# Side-chain replacements in a minibinder against a Tll0287-like protein

The target was a Tll0287-like domain-containing protein from Oceanospirillales.

Target sequence: MRKLVIMYLCFFGVSLHAGDIESLTLEARSQSKMLGQSLMAVLKTSLQNDGPEAAITVCNLNAPDIAGSLSQGDWRVGRTSLKIRNSDNAPDAWEKQTLNEFNDRIQAGENPMMVEASTVIDGEFRYMKAIPTAEMCVTCHGSNVAASVASKIHELYPADQAVGFNVGDLRGAFTLRKTLQE

Starting binder sequence: NEFELFFEFFMEVIEEKFPEYAEAMEEIYEAAQGNYPAFHSGMMDLAEEEGVSDKQTETMVMAFVASMKRAPNQ

All structures and effects on binding were computed, and none has been tested experimentally.

## Candidate 1: Y36F/F64I

With Y36F/F64I, predicted binding deteriorated sharply versus the starting design, which remained the template, the best design so far and the basis for the next candidate. Binder Y36, in helix 3, had rested against target M34 and Q72, and binder F64, in helix 4, against the same methionine. The candidate could not be placed reliably on the target. Losing a hydroxyl and an aromatic ring may have disturbed the packing around target M34, but the two effects could not be separated.

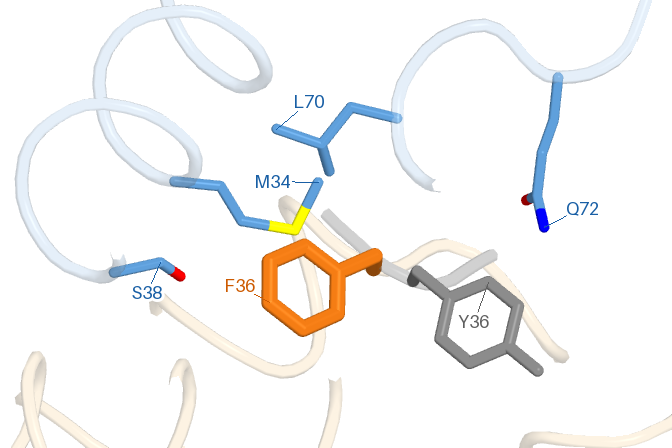
Y36F, overlaid on the template's pose near target M34, S38, L70 and Q72, with the old side chain gray, the new one orange and target residues blue. These views use one predicted model apiece and draw its polar contacts as dashes; the description keeps to bonds found in a majority of the models.

## Candidate 2: H40W

H40W was tried, and modeled binding to the target rose substantially. The histidine in binder helix 3 had packed against target M34 and Q37 and hydrogen-bonded to Q37. Tryptophan kept all of this, and its larger ring also reached target S38.

The binder shifted as well. Its D54 gained packing and a salt bridge with target K44 and a hydrogen bond to target Q48, while binder Y36, P37 and E58 let go of target M34, Q31 and K44, respectively. The benefit may therefore have come from the new seating as much as from the ring itself. This candidate became the template.

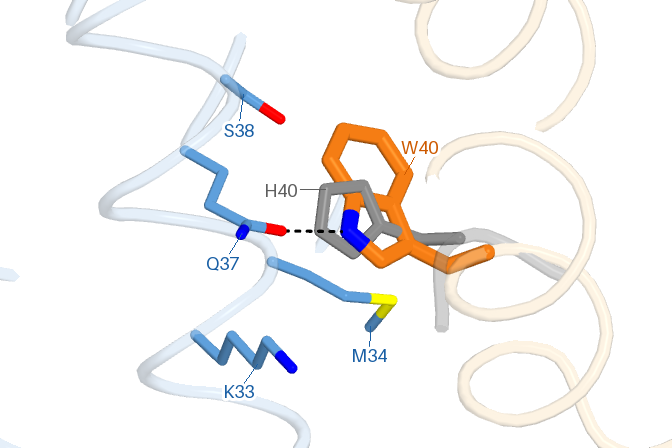
H40W beside target K33, M34, Q37 and S38.

## Candidate 3: E58A/V65L

The E58A/V65L variant was predicted to engage the target less strongly than the template did. In helix 4, binder E58 had lain against target V42 and T45, with a hydrogen bond to T45; alanine could not make that bond and touched only target A41. Leucine at 65 extended the valine's contact with target I66 to S69 and L70.

Binder D54 and K55 picked up contacts with target T45, but binder V61 came off target A41 and binder F64 off target L70. Either the shortened glutamate or crowding by leucine could have been responsible, and neither replacement was kept.

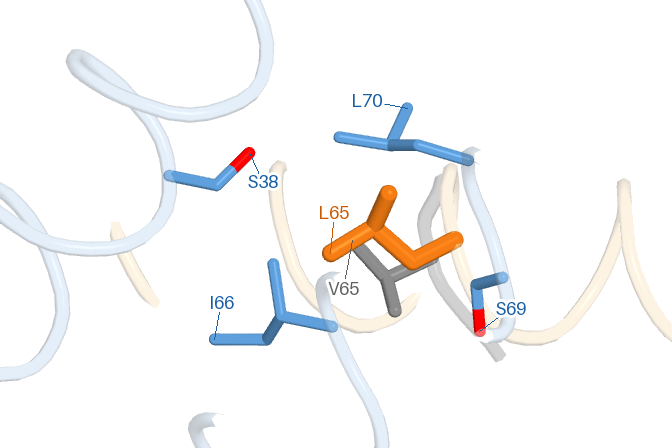
V65L among target S38, I66, S69 and L70.

## Candidate 4: P37M/K55L

With P37M/K55L, computed binding fell far below that of the template, and the pair was discarded. Binder P37 had sat against target S30 and M34, whereas binder K55 only grazed target T45. No dependable arrangement of the complex emerged. A long, flexible methionine may have fitted poorly where the compact proline ring had been, although the lost lysine charge could also have mattered.

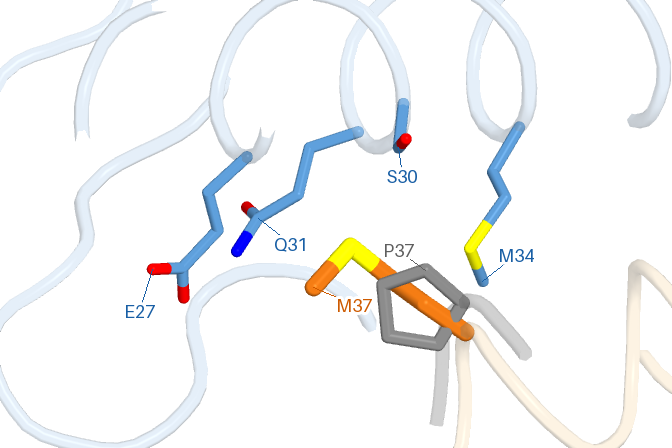
P37M near target E27, S30, Q31 and M34.

## Candidate 5: W40M/P72Q

W40M/P72Q was tried, and binding dropped steeply in the model. Binder W40 had covered target M34, Q37 and S38, while binder P72, late in helix 4, merely brushed target Q72. The candidate's position was too uncertain to assign new contacts. Methionine lacks the ring and the hydrogen-bond donor shared by histidine and tryptophan, a plausible explanation, though it was never tested alone. The template was unchanged.

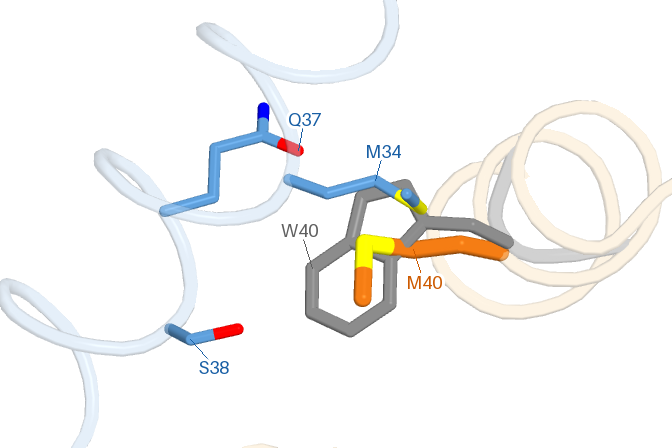
W40M, superimposed on the template's pose, with target M34, Q37 and S38.

## Candidate 6: K55R/M62R

The K55R/M62R variant was expected to engage the target about as strongly as the template did. Arginine at binder position 55 stayed peripheral, skimming target N49 as well as T45. Arginine at 62 preserved the methionine's packing against target V42, presumably through its aliphatic stem, and added a hydrogen bond to target N62. Meanwhile, binder D54 lost its hydrogen bond to target Q48. Gain and loss may have canceled, and the pair was not carried forward.

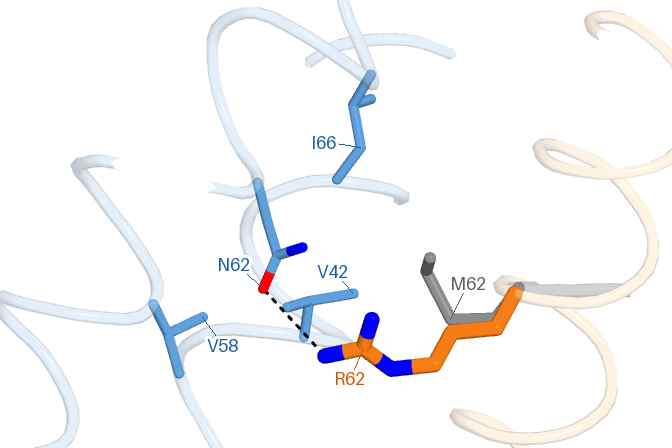
M62R with target V42, V58, N62 and I66.

## Candidate 7: E2H/M44Y

With E2H/M44Y, predicted binding held steady versus the template. Binder E2, in helix 1, had made only glancing contact with target Q72, and histidine found no lasting partner. In helix 3, tyrosine at 44 turned the methionine's faint touch on target Q37 into real packing, and binder N73 gained a backbone hydrogen bond to target Q72. These additions brought no evident net benefit, so the template stayed.

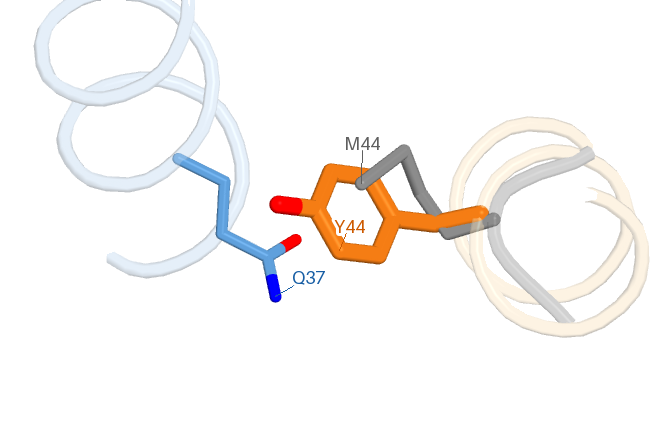
M44Y next to target Q37.

## Candidate 8: D54N

D54N was tried, and modeled binding dropped sharply. The aspartate in binder helix 4 had packed against target K44 and formed a salt bridge with it. Neutral asparagine kept the hydrogen bond to target Q48 but traded K44 for packing and a backbone hydrogen bond with target T45. Binder E58 also lost its hydrogen bond to that threonine. The charge pair seemed important in this W40-bearing template, which retained its aspartate.

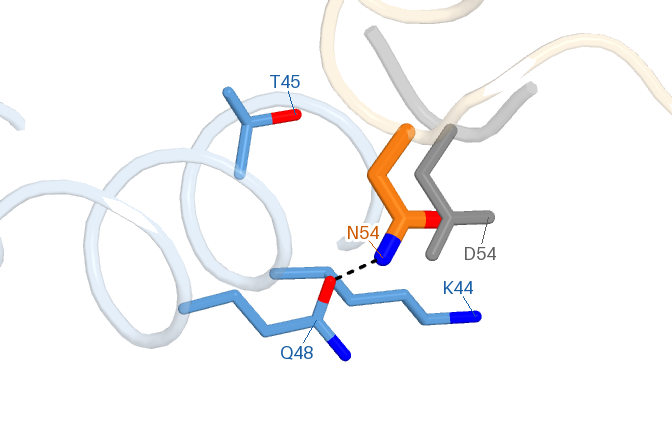
D54N beside target K44, T45 and Q48.

## Candidate 9: A31E

The A31E variant was predicted to bind about as strongly as the template did. Position 31 lay in binder helix 2, where neither alanine nor glutamate made persistent contact with the target. The added charge was probably too remote to matter, and it was not kept.

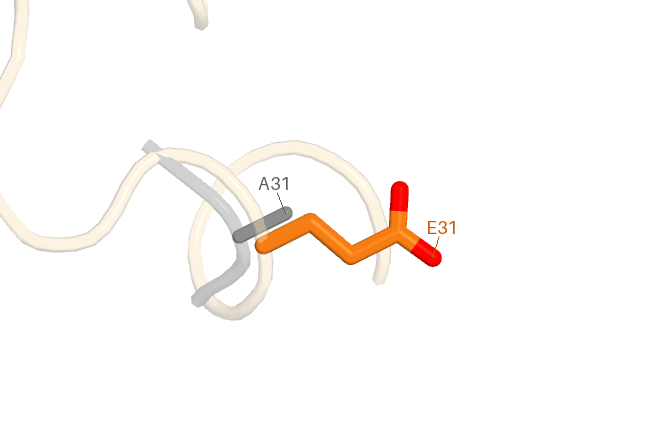
A31E, with no target residue close enough to be drawn.

## Candidate 10: P72A

With P72A, predicted binding improved over the template. Alanine, like proline, scarcely reached target Q72, and the only other change was that binder F64 lost its packing against target L70, so the contacts did not explain the gain. Proline lacks the backbone NH used in helical hydrogen bonding, and replacing it may have steadied the end of helix 4. The earlier P72Q had also removed it, but W40M could have masked any benefit. The template now carried H40W/P72A.

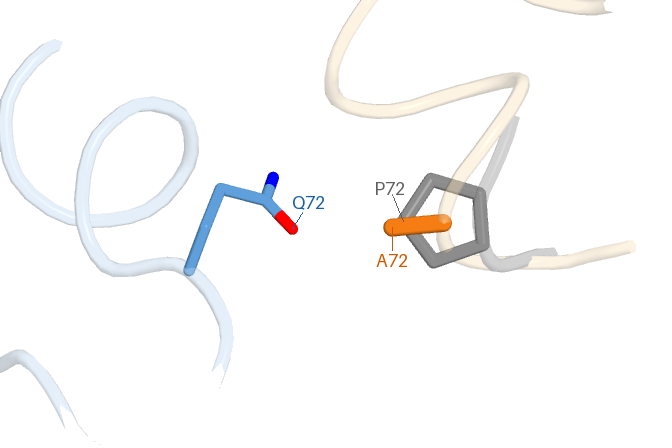
P72A near target Q72.

## Candidate 11: W40H/D54N

W40H/D54N was tried, and computed binding rose. The restored histidine packed against target M34 and hydrogen-bonded to S38, giving up the tryptophan's contacts with target Q37. Asparagine at 54 again exchanged the salt bridge to target K44 for a backbone hydrogen bond to T45 while holding Q48, and binder E58 again lost its hydrogen bond. This time, however, binder P37, M44 and K55 gained packing against target Q31, Q37 and T45, respectively.

Separately, histidine had been much poorer than tryptophan and asparagine much poorer than aspartate, which suggested that the two positions were coupled through the way the binder sat. Those earlier comparisons both had proline at binder position 72, so the alanine may also have contributed. The pair was carried forward as the new template.

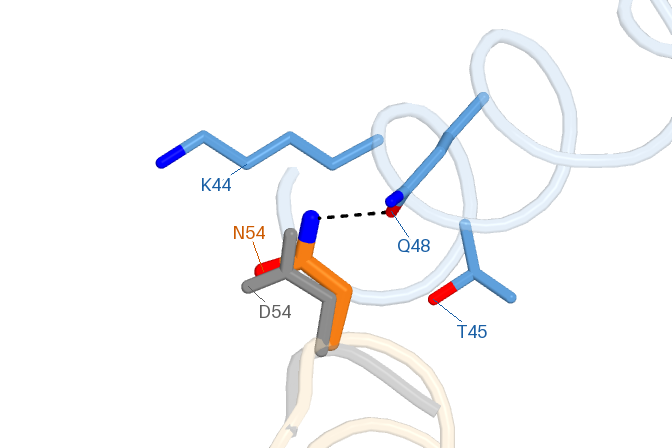
D54N, from the W40H/D54N candidate, with target K44, T45 and Q48.

## Candidate 12: A72V

The A72V variant engaged the target about as strongly as the template did, according to the model. Binder A72 had no stable target contact in this template, whereas valine reached far enough to lean on target Q72. Packing against this loop residue apparently added little, and alanine stayed.

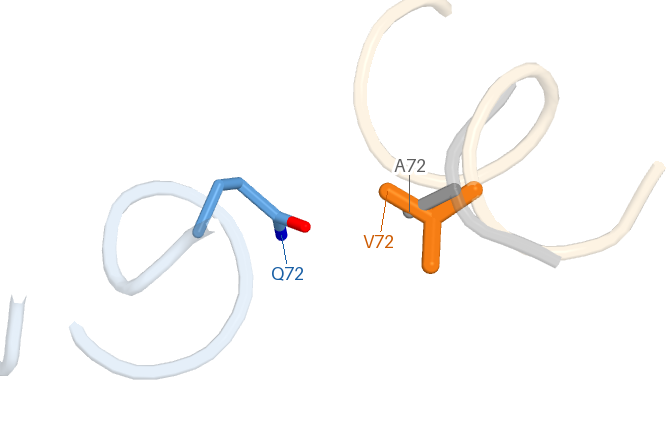
A72V beside target Q72.

## Candidate 13: M44F

With M44F, predicted binding was essentially unchanged from the template. Phenylalanine lay against target Q37 just as methionine had, while binder V61 lost contact with target A41. As with the earlier tyrosine, an aromatic ring appeared to be tolerated here without offering an advantage. Methionine was retained.

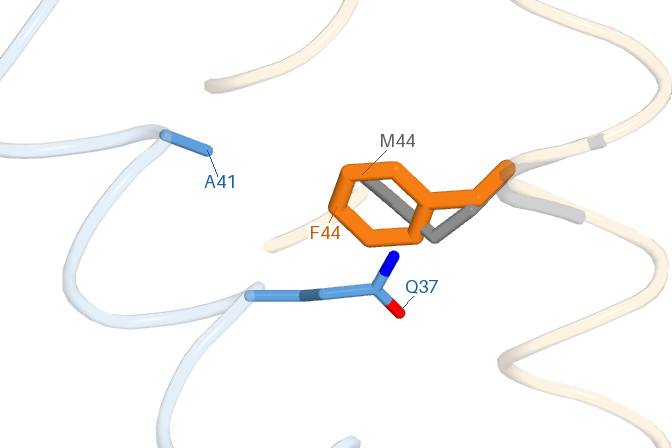
M44F near target Q37 and A41.

## Candidate 14: V61N

V61N was tried, and modeled binding fell heavily. The valine in binder helix 4 had fitted against target S38 and A41; asparagine touched only A41. The binder moved, losing the hydrogen bonds from its H40 to target S38 and from its N54 to target T45 and Q48. New packing of binder P37, H40 and E58 against target L70, Q37 and K44, respectively, did not compensate. A polar amide was probably costly to bury against these small residues, and the template kept valine.

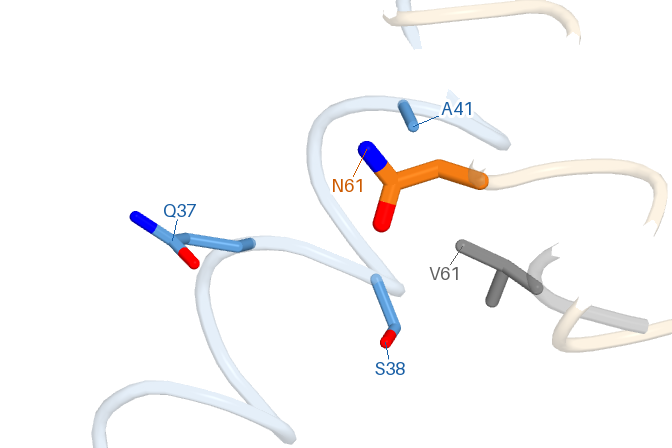
V61N with target Q37, S38 and A41.

## Candidate 15: M62E

The M62E variant was predicted to engage the target far less strongly than the template did, and was set aside. Binder M62 had spanned target V42 and I66, but glutamate made no sustained contact. Arginine had been tolerated here in an earlier template, alongside K55R, so charge as such was an incomplete explanation. More likely, this hydrophobic patch needed a long nonpolar stretch of side chain, and glutamate brought its carboxylate too close.

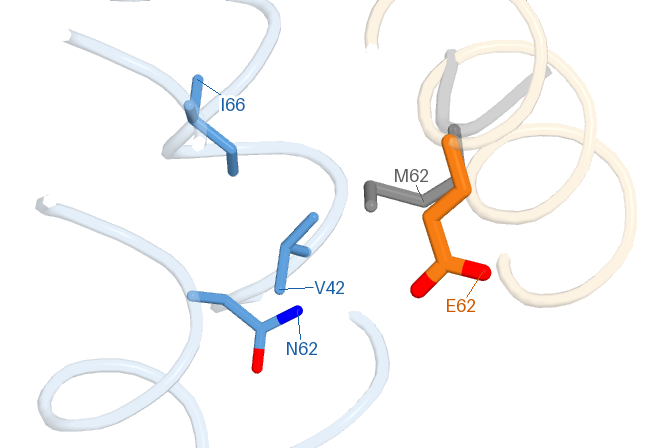
M62E near target V42, N62 and I66.

## Candidate 16: K55R/A72K

With K55R/A72K, computed binding stayed level with the template. Arginine at 55 kept the packing against target T45 and added a salt bridge to target D50. Where alanine had no steady partner, lysine at 72 packed against target S69 and hydrogen-bonded to the backbone of target G68, S69 and S71. Binder P37 lost target Q31. The new polar contacts may only have repaid the cost of shedding water and ordering long side chains, and neither replacement was adopted.

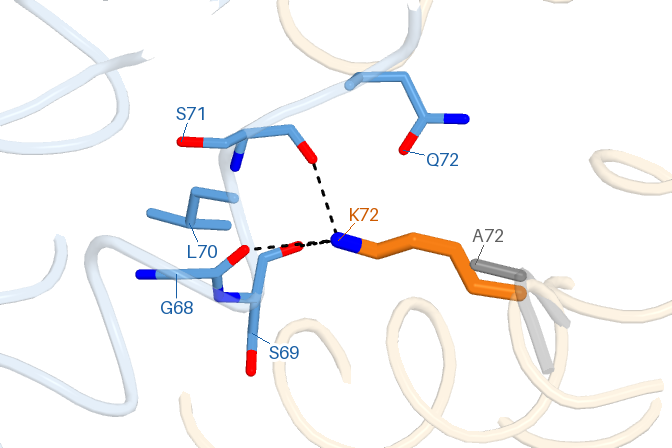
A72K beside target G68, S69, L70, S71 and Q72.

## The final design: D54N/P72A

The best design was candidate 11, with far stronger predicted binding than the start and a confidently modeled interface. Because position 40 had returned to histidine, it differed from the start only by D54N/P72A.

Final binder sequence: NEFELFFEFFMEVIEEKFPEYAEAMEEIYEAAQGNYPAFHSGMMDLAEEEGVSNKQTETMVMAFVASMKRAANQ

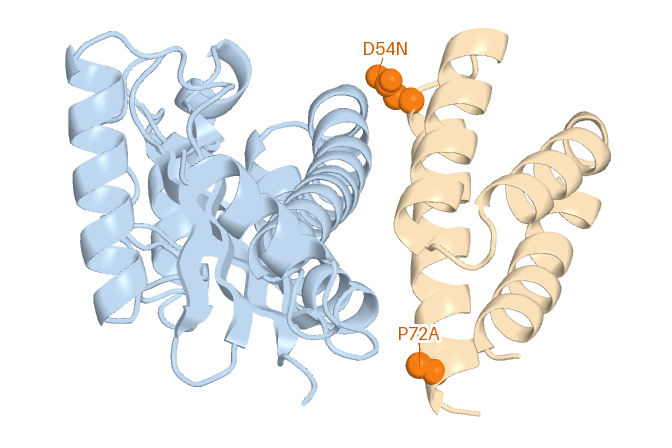
The final complex, with the target pale blue, the binder pale orange and the side chains that differ from the start as orange spheres.

## What the target wanted from a binder

The predictions favored a largely nonpolar face on binder helix 4: V61 against target S38 and A41, M62 against V42 and I66, F64 against M34 and L70, V65 against I66, and M68 against L70 and Q72. The clearest preferences were for a compact hydrophobic side chain at 61 and a long aliphatic reach at 62. On helix 3, the favored designs kept P37 against target S30 and M34, and a ring capable of hydrogen bonding at 40.

Binder positions 40 and 54 were best judged together. Tryptophan was favored with an aspartate paired to target K44, while the strongest predicted binding combined histidine with an asparagine bonded to target T45 and Q48. At binder position 72, alanine was preferred to proline, but extra contacts from 44, 55 or 72 brought no clear reward.

The predictions argued against asparagine at binder position 61 and glutamate at 62. They also disfavored Y36F/F64I, P37M/K55L, W40M/P72Q and, less severely, E58A/V65L, although those warnings applied to each pair as a whole.